Substitutions in a minibinder against a Lysobacter Hpt domain protein

The target was an Hpt domain protein from Lysobacter.

Target sequence: MTIHFPELAKLLENDQNKLQRVVWEFYRSSIKDLRRLEQAAAANEWQSVQRLAQRIQIGCLQLGEHDAANAAAGLAHSSAEFFADAYRQSLPQIVQTLDRAEEFVARGIAERNLPPDSAGVDITRH

Starting binder sequence: SKIKKLIEDLYNNKSEFKEAFKEVLKELGGPDVVEDKIEDASDETEELAVDIFKSVLKKSKDEKELKQGLLVIFYLFFFAD

Structure prediction before any mutation:
């Protein structure tokens, strides 16, 4: 079994319920923050870009995702002149962490299992 | 709130927690902002935060681990709607 967030898992003593709840809140909030960060940059709202990048950084730090946290810190210090380069350099690490979070939440749902006949049932047949 | 009492007790009795808490407060805009977010949190968020604190406190933790635990809890308070 792949350990998606080994530092967080150690901190929470591998409690899968707590892990799932923490990672879900991170994923939900950080997807929204990244979208809002992009909108703020397009609107030249650099204080908002800084704030949103700092939110993503704190989210990554609490997971123990240090490469993504460093990438988010890079965005937090960007400006109009340097944002395009900072975004291009930073986005892959942030997306990688978001993809791991999405996979972790989806896998957790699958492992809790809805009954097999309800998990795969075509809802439109109802 | 239960979480405020836990924070106050640890702040007063564990120097590693005190230093980690001070560092986290700098990132979150200070104690008044943190207090407001804790008071506004849902019962579900507070229960999760208390459970996480209890897990963090079950074993001896160094300052780095206490800092991570605080970041987990405050992320929930700042970003849970």
């Amino acid at each position: 079994m792949t350990i998606h967030f080994p530092e967080l898992a150690k901190l929470l003593e591998n409690d899968q319920n707590k892990l799932q709840r923490v990672v879900w809140e991170f994923y939900r909030s950080s997807i929204k923050d990244l979208r809002r960060l992009e909108q703020a940059a397009a609107a030249n709202e650099w204080q908002s870009v800084q704030r949103l990048a700092q939110r993503i950084q704190i989210g990554c730090l609490q997971l123990g995702e240090h490469d993504a946290a460093n990438a988010a810190a890079g965005l937090a210090h960007s400006s109009a002149e340097f944002f395009a380069d900072a975004y291009r350099q930073s986005l892959p690490q942030i997306v990688q962490t978001l993809d791991r979070a999405e996979e972790f939440v989806a896998r957790g749902i699958a492992e809790r299992n809805l009954p097999p006949d309800s998990a795969g049932v075509d809802i439109t047949r109802h | 709130s239960k979480i405020k009492k836990l924070i106050e007790d640890l702040y007063n009795n564990k120097s590693e927690f005190k230093e980690a808490f001070k560092e986290v407060l700098k990132e979150l805009g200070g104690p008044d902002v943190v207090e407001d977010k804790i008071e506004d949190a849902s019962d579900e968020t507070e229960e999760l935060a208390v459970d996480i604190f209890k897990s963090v406190l079950k074993k001896s933790k160094d300052e780095k681990e206490l800092k991570q635990g605080l970041l987990v809890i405050f992320y929930l308070f700042f970003f849970a709607d």

All structures and outcomes below were predicted by computation, and none was tested experimentally.

The first trial introduced K54R/Q68K/D81N into the starting binder, the initial template. Binder Q68 lay against target L11 and Q62 and hydrogen-bonded to the latter's backbone, D81 grazed target R28 and K32, and K54 made no lasting contact. The variant was predicted to bind far less strongly than the template. It could not be placed reliably, but Q68K was the likeliest cause, having altered the most engaged residue.

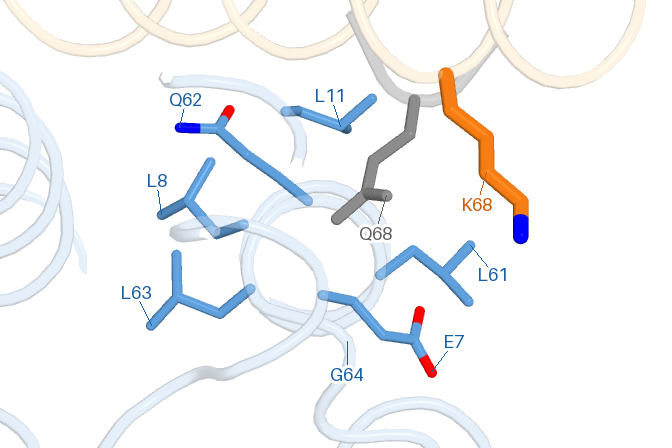
Q68K near target L11, L61 and Q62, with the old side chain gray, the new one orange and target residues blue. Dashes in these pictures mark polar contacts in a single prediction; the discussion ignores those that don't recur across predictions.

Trial 2 tested Q68K/G69A/Y75W. Besides Q68, it replaced G69, which skimmed target L11, and Y75, which rested on target F26, I58, G59 and Q62 and hydrogen-bonded to target S30. Carrying these substitutions, the design was modelled as a much weaker binder. No dependable arrangement emerged, and Q68K was again a suspect.

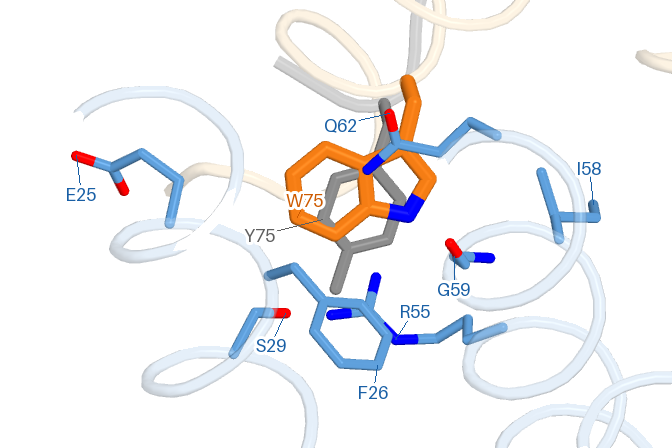
Y75W near target F26, I58, G59 and Q62.

Trial 3, S55D/Q68K, paired the same lysine with a change at S55, which brushed target E13 and K18. One would expect this variant to bind far more weakly than the template. Its placement was also uncertain. Q68K was never tested alone, but a charge may be poorly accommodated beside target L11.

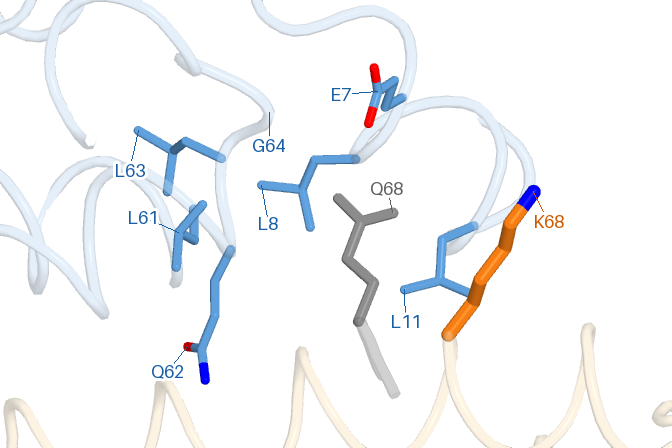
Q68K near target L8, L11 and Q62.

Trial 4 tested T45I/E65K. Binder T45 had no stable partner, and E65 only grazed target K10 and L11. Introducing the pair raised predicted affinity, and the variant became the template. I45 now lay against target E25 and K65 against target L11. Either the added packing or the removal of a carboxylate from beside a leucine could have helped.

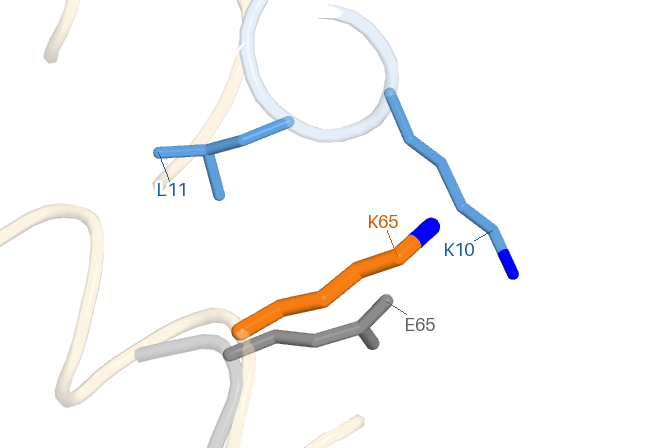
E65K near target K10 and L11.

Trial 5 introduced D51Y/I52V/V72M. Binder D51 skimmed target K18, I52 rested on target L12 and K18, and V72 met target V22 and Q62. The substitutions were predicted to impair binding severely. With no reliable complex to inspect, lost packing at position 52 and crowding at 72 remained conjectures.

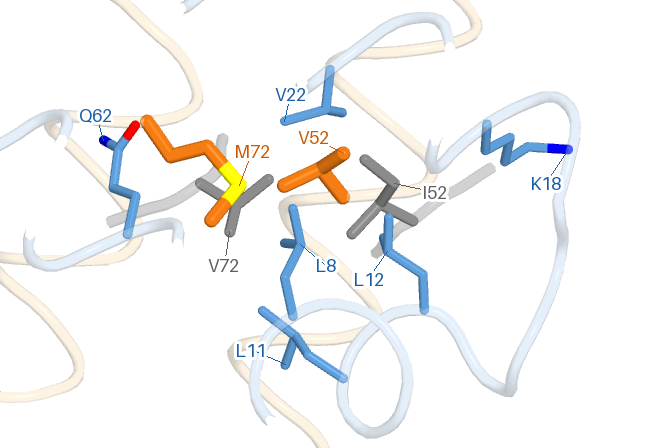
V72M and I52V near target L12, K18, V22 and Q62.

Trial 6 tested K65Y/V72L/D81N. K65 touched target L11, V72 touched target V22 and Q62, and D81 formed a backbone hydrogen bond to target S29 and a salt bridge with target K32. For this variant, predicted binding deteriorated. Y65 and L72 both engaged target L11, but N81 made no lasting contact, and binder I52, V56 and Q68 lost interactions. The missing charge, or displacement by the larger side chains, may have outweighed the gains.

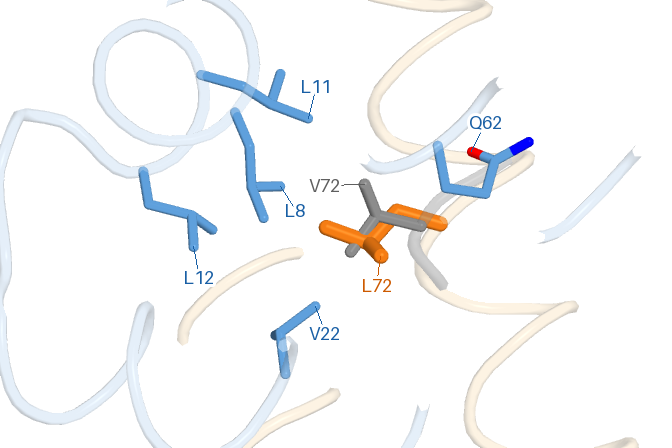
V72L near target L11, V22 and Q62.

Trial 7 introduced D40N/F74L/F79L. Only F79, in the binder's terminal loop, had steady contacts, packing against target R55 and I58 and hydrogen-bonding through its backbone to target S29 and R55. The variant was computed to bind more strongly and became the template. N40 and L74 stayed out of contact, whereas L79 settled against target E25, F26 and S29. Leucine may have suited that helical surface better, although indirect effects of the other substitutions were not excluded.

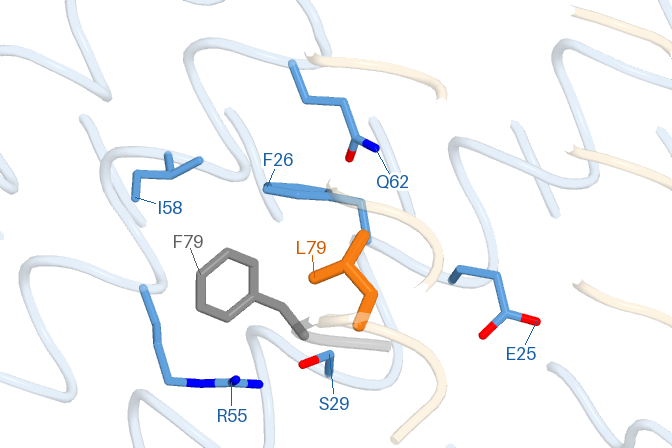
F79L near target E25, F26, S29, R55 and I58.

Trial 8 tested E44L/L71E/Y75F. E44 formed a salt bridge with target R21, L71 lay on target L61 and Q62, and Y75 covered target I58, G59 and Q62 while hydrogen-bonding to the target R55 backbone. The resulting design was predicted to be a far weaker binder. F75 remained packed, but L44 and E71 scarcely reached the target. Replacing a packed leucine with a carboxylate, which prefers water, was plausibly costly.

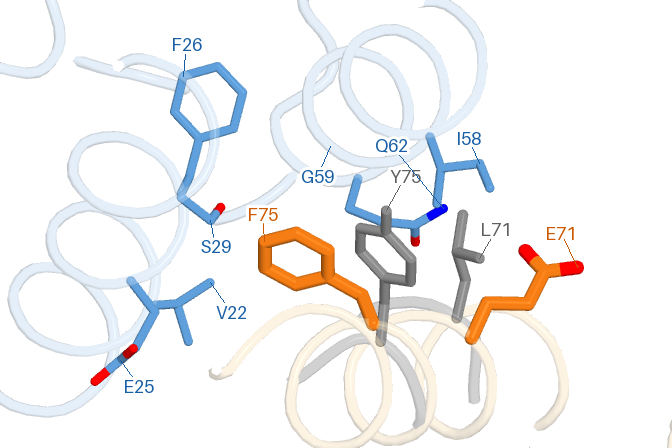
Y75F and L71E near target F26, I58, G59 and Q62.

Trial 9 introduced S55D/V56L/L71G. S55 brushed target E13 and K18, V56 rested on target L11, and L71 on target L61 and Q62. One would expect much weaker binding than with the template. D55 gained a salt bridge with target K18, but L56 and G71 made only marginal contact, and Q68 lost its hydrogen bonds to the target backbone. Glycine, which lacks a side chain and destabilizes helices, probably contributed.

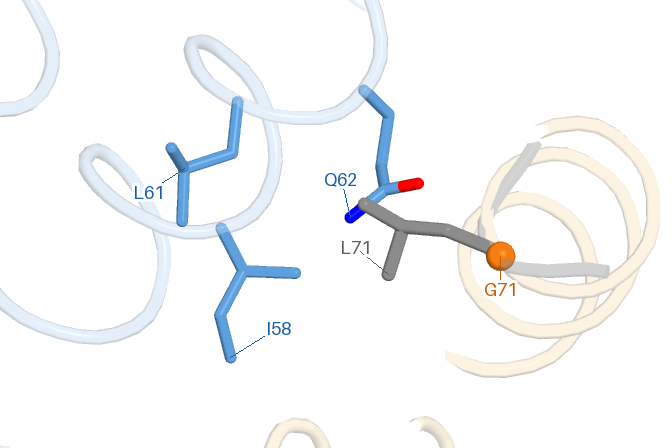
L71G near target I58, L61 and Q62.

Trial 10 tested E44W/K65M/V72D. E44 paired with target R21, K65 touched target L11, and V72 now sat among target L8, L11, V22 and Q62. Introducing these substitutions sharply lowered predicted affinity. No trustworthy placement resulted, but burying aspartate among mostly nonpolar residues was a likely penalty.

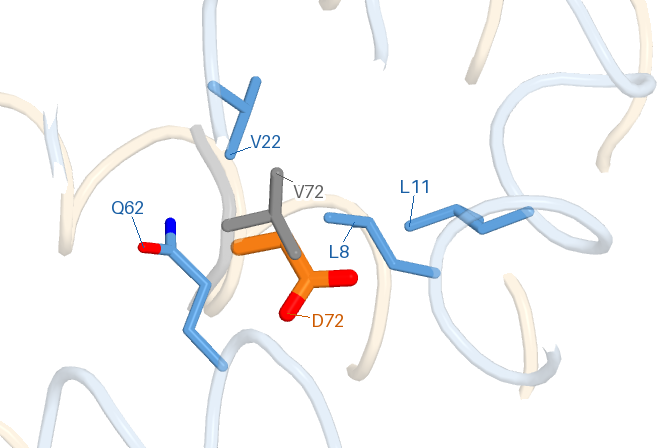
V72D near target L8, L11, V22 and Q62.

Trial 11 introduced E44D/V56M/L79T, at residues contacting target R21, target L11, and target E25, F26 and S29, respectively. The combination was predicted to impair binding greatly. D44 kept the salt bridge, but M56 hardly reached target L11, and T79 retained only target S29. Reduced nonpolar packing, also seen at binder I45, I52 and K65, may explain the loss.

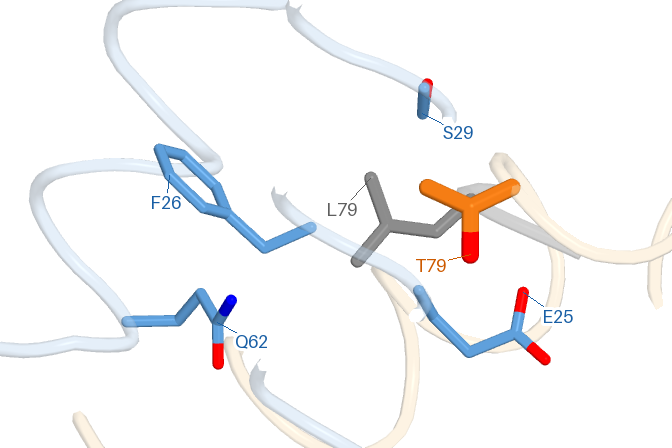
L79T near target E25, F26 and S29.

Trial 12 tested L48E/S55E/V56W along the binder's fourth helix. L48 lay against target K18 and R21, S55 grazed target E13 and K18, and V56 met target L11. Modelled binding deteriorated markedly, and the complex was poorly defined. Glutamate might not replace leucine's packing even beside basic residues, or tryptophan might have been too bulky.

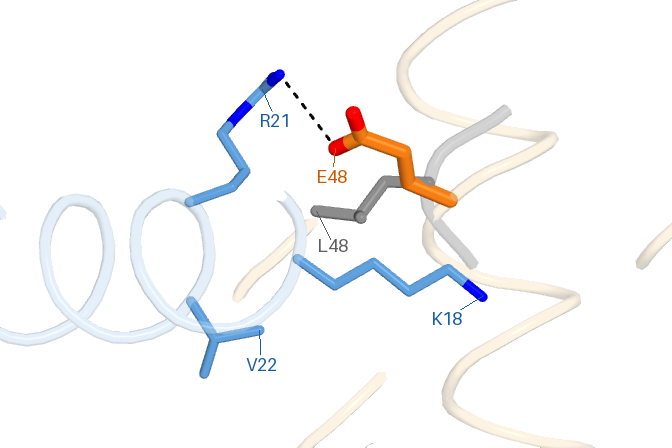
L48E near target K18, R21 and V22.

Trial 13 introduced E27D/A80I. Binder E27 only skimmed target I58, and A80 target E25 and R28. The variant was predicted to bind far less strongly than the template. D27 remained peripheral and I80 packed against target E25, but binder L76 lost target V22 and L79 lost target F26. Added bulk may have displaced the loop, although the contacts did not clearly explain so large an effect.

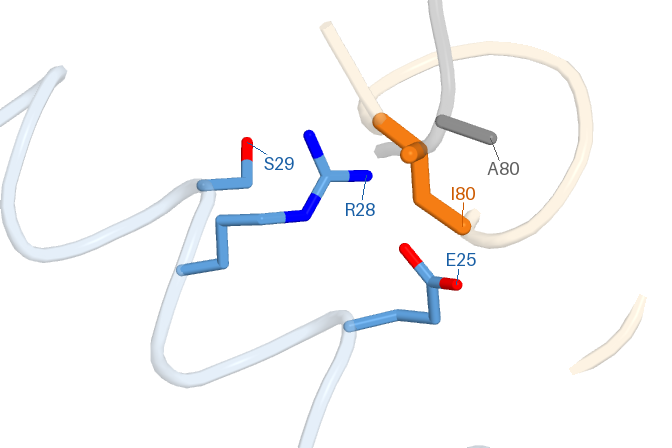
A80I near target E25, R28 and S29.

Trial 14 tested L79M/A80L. L79 rested on target E25, F26 and S29, while A80 brushed target E25 and R28. Carrying both substitutions, the design was expected to be a much weaker binder. It could not be positioned with confidence. Both new residues were nonpolar, suggesting that shape mattered in this loop.

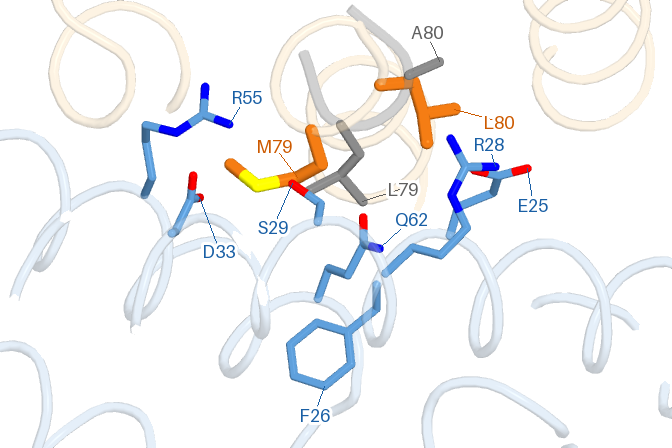
L79M and A80L near target E25, F26, R28 and S29.

Trial 15, S55Y/L79N/A80Y, changed the same loop residues along with S55, which lay near target E13 and K18. One would expect this variant to bind far more weakly. Y55 gained contacts with target L12, E13 and D15, N79 hydrogen-bonded to target E25 but left target F26, and Y80 made only glancing contact. The gains apparently could not offset a polar residue at 79 or a bulky one at 80.

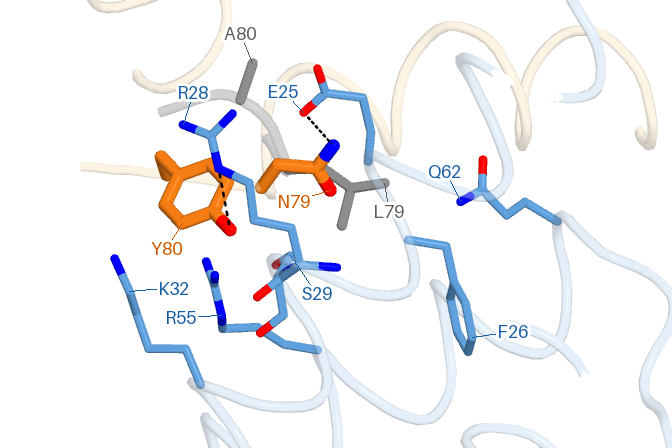
L79N and A80Y near target E25, F26, S29 and K32.

Trial 16 tested E44R/S55D/Y75W. E44 paired with target R21, S55 grazed target E13 and K18, and Y75 engaged target R55, I58, G59 and Q62. Introducing the substitutions raised predicted affinity, and the variant became the template. The binder shifted, with W75 spanning target V22, F26, I58, G59 and Q62 and R44 lying against target W24. Salt bridges joined binder R44, D51, D55 and K65 to target E25, R21, K18 and E13, respectively. Broader aromatic packing and these pairs probably outweighed the like charges of target R28 near R44 and target D15 near D55, though no single substitution could be credited. The tolerance of S55D and Y75W here further implicated Q68K in trials 2 and 3.

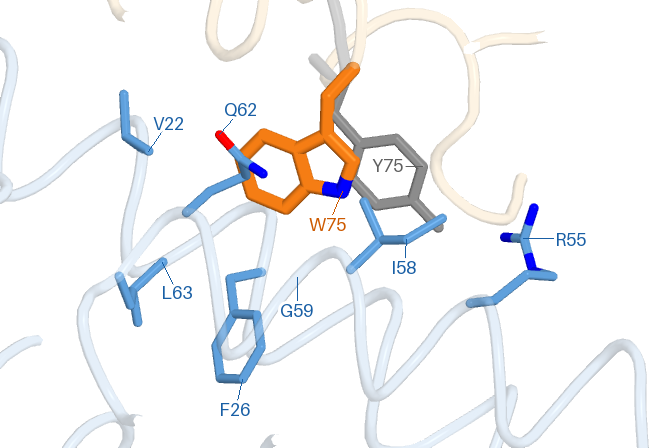
Y75W near target V22, F26, I58, G59 and Q62.

The best design overall carried D40N/E44R/T45I/S55D/E65K/F74L/Y75W/F79L and was predicted to bind far better than the starting binder, with a confidently modelled interface.

Final binder sequence: SKIKKLIEDLYNNKSEFKEAFKEVLKELGGPDVVEDKIENASDRIEELAVDIFKDVLKKSKDEKKLKQGLLVILWLFFLAD

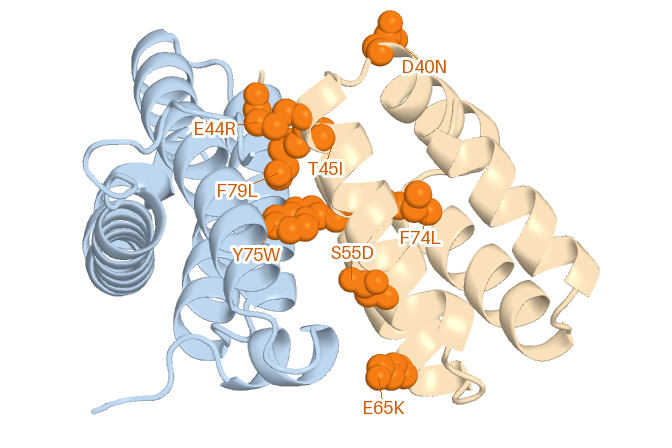
The whole final complex, with the target pale blue, the binder pale orange and side chains differing from the start as orange spheres.

The predictions favored a nonpolar core on the binder's fourth and fifth helices: a large aromatic residue at 75 against target F26, I58 and G59, compact valine at 72 near target L11 and Q62, and aliphatic residues at 45, 48, 52 and 71. Around it they favored neutral glutamine at 68, positive charges at 44 and 65 facing target E25 and E13, and negative charges at 51 and 55 facing target R21 and K18. The terminal loop fared best with leucine at 79 and alanine at 80. Although substitutions were only tested in combination, the predictions argued against lysine at 68, acidic residues at 48, 71 or 72, glycine at 71, polar residues at 79, and larger side chains at 56, 72 or 80.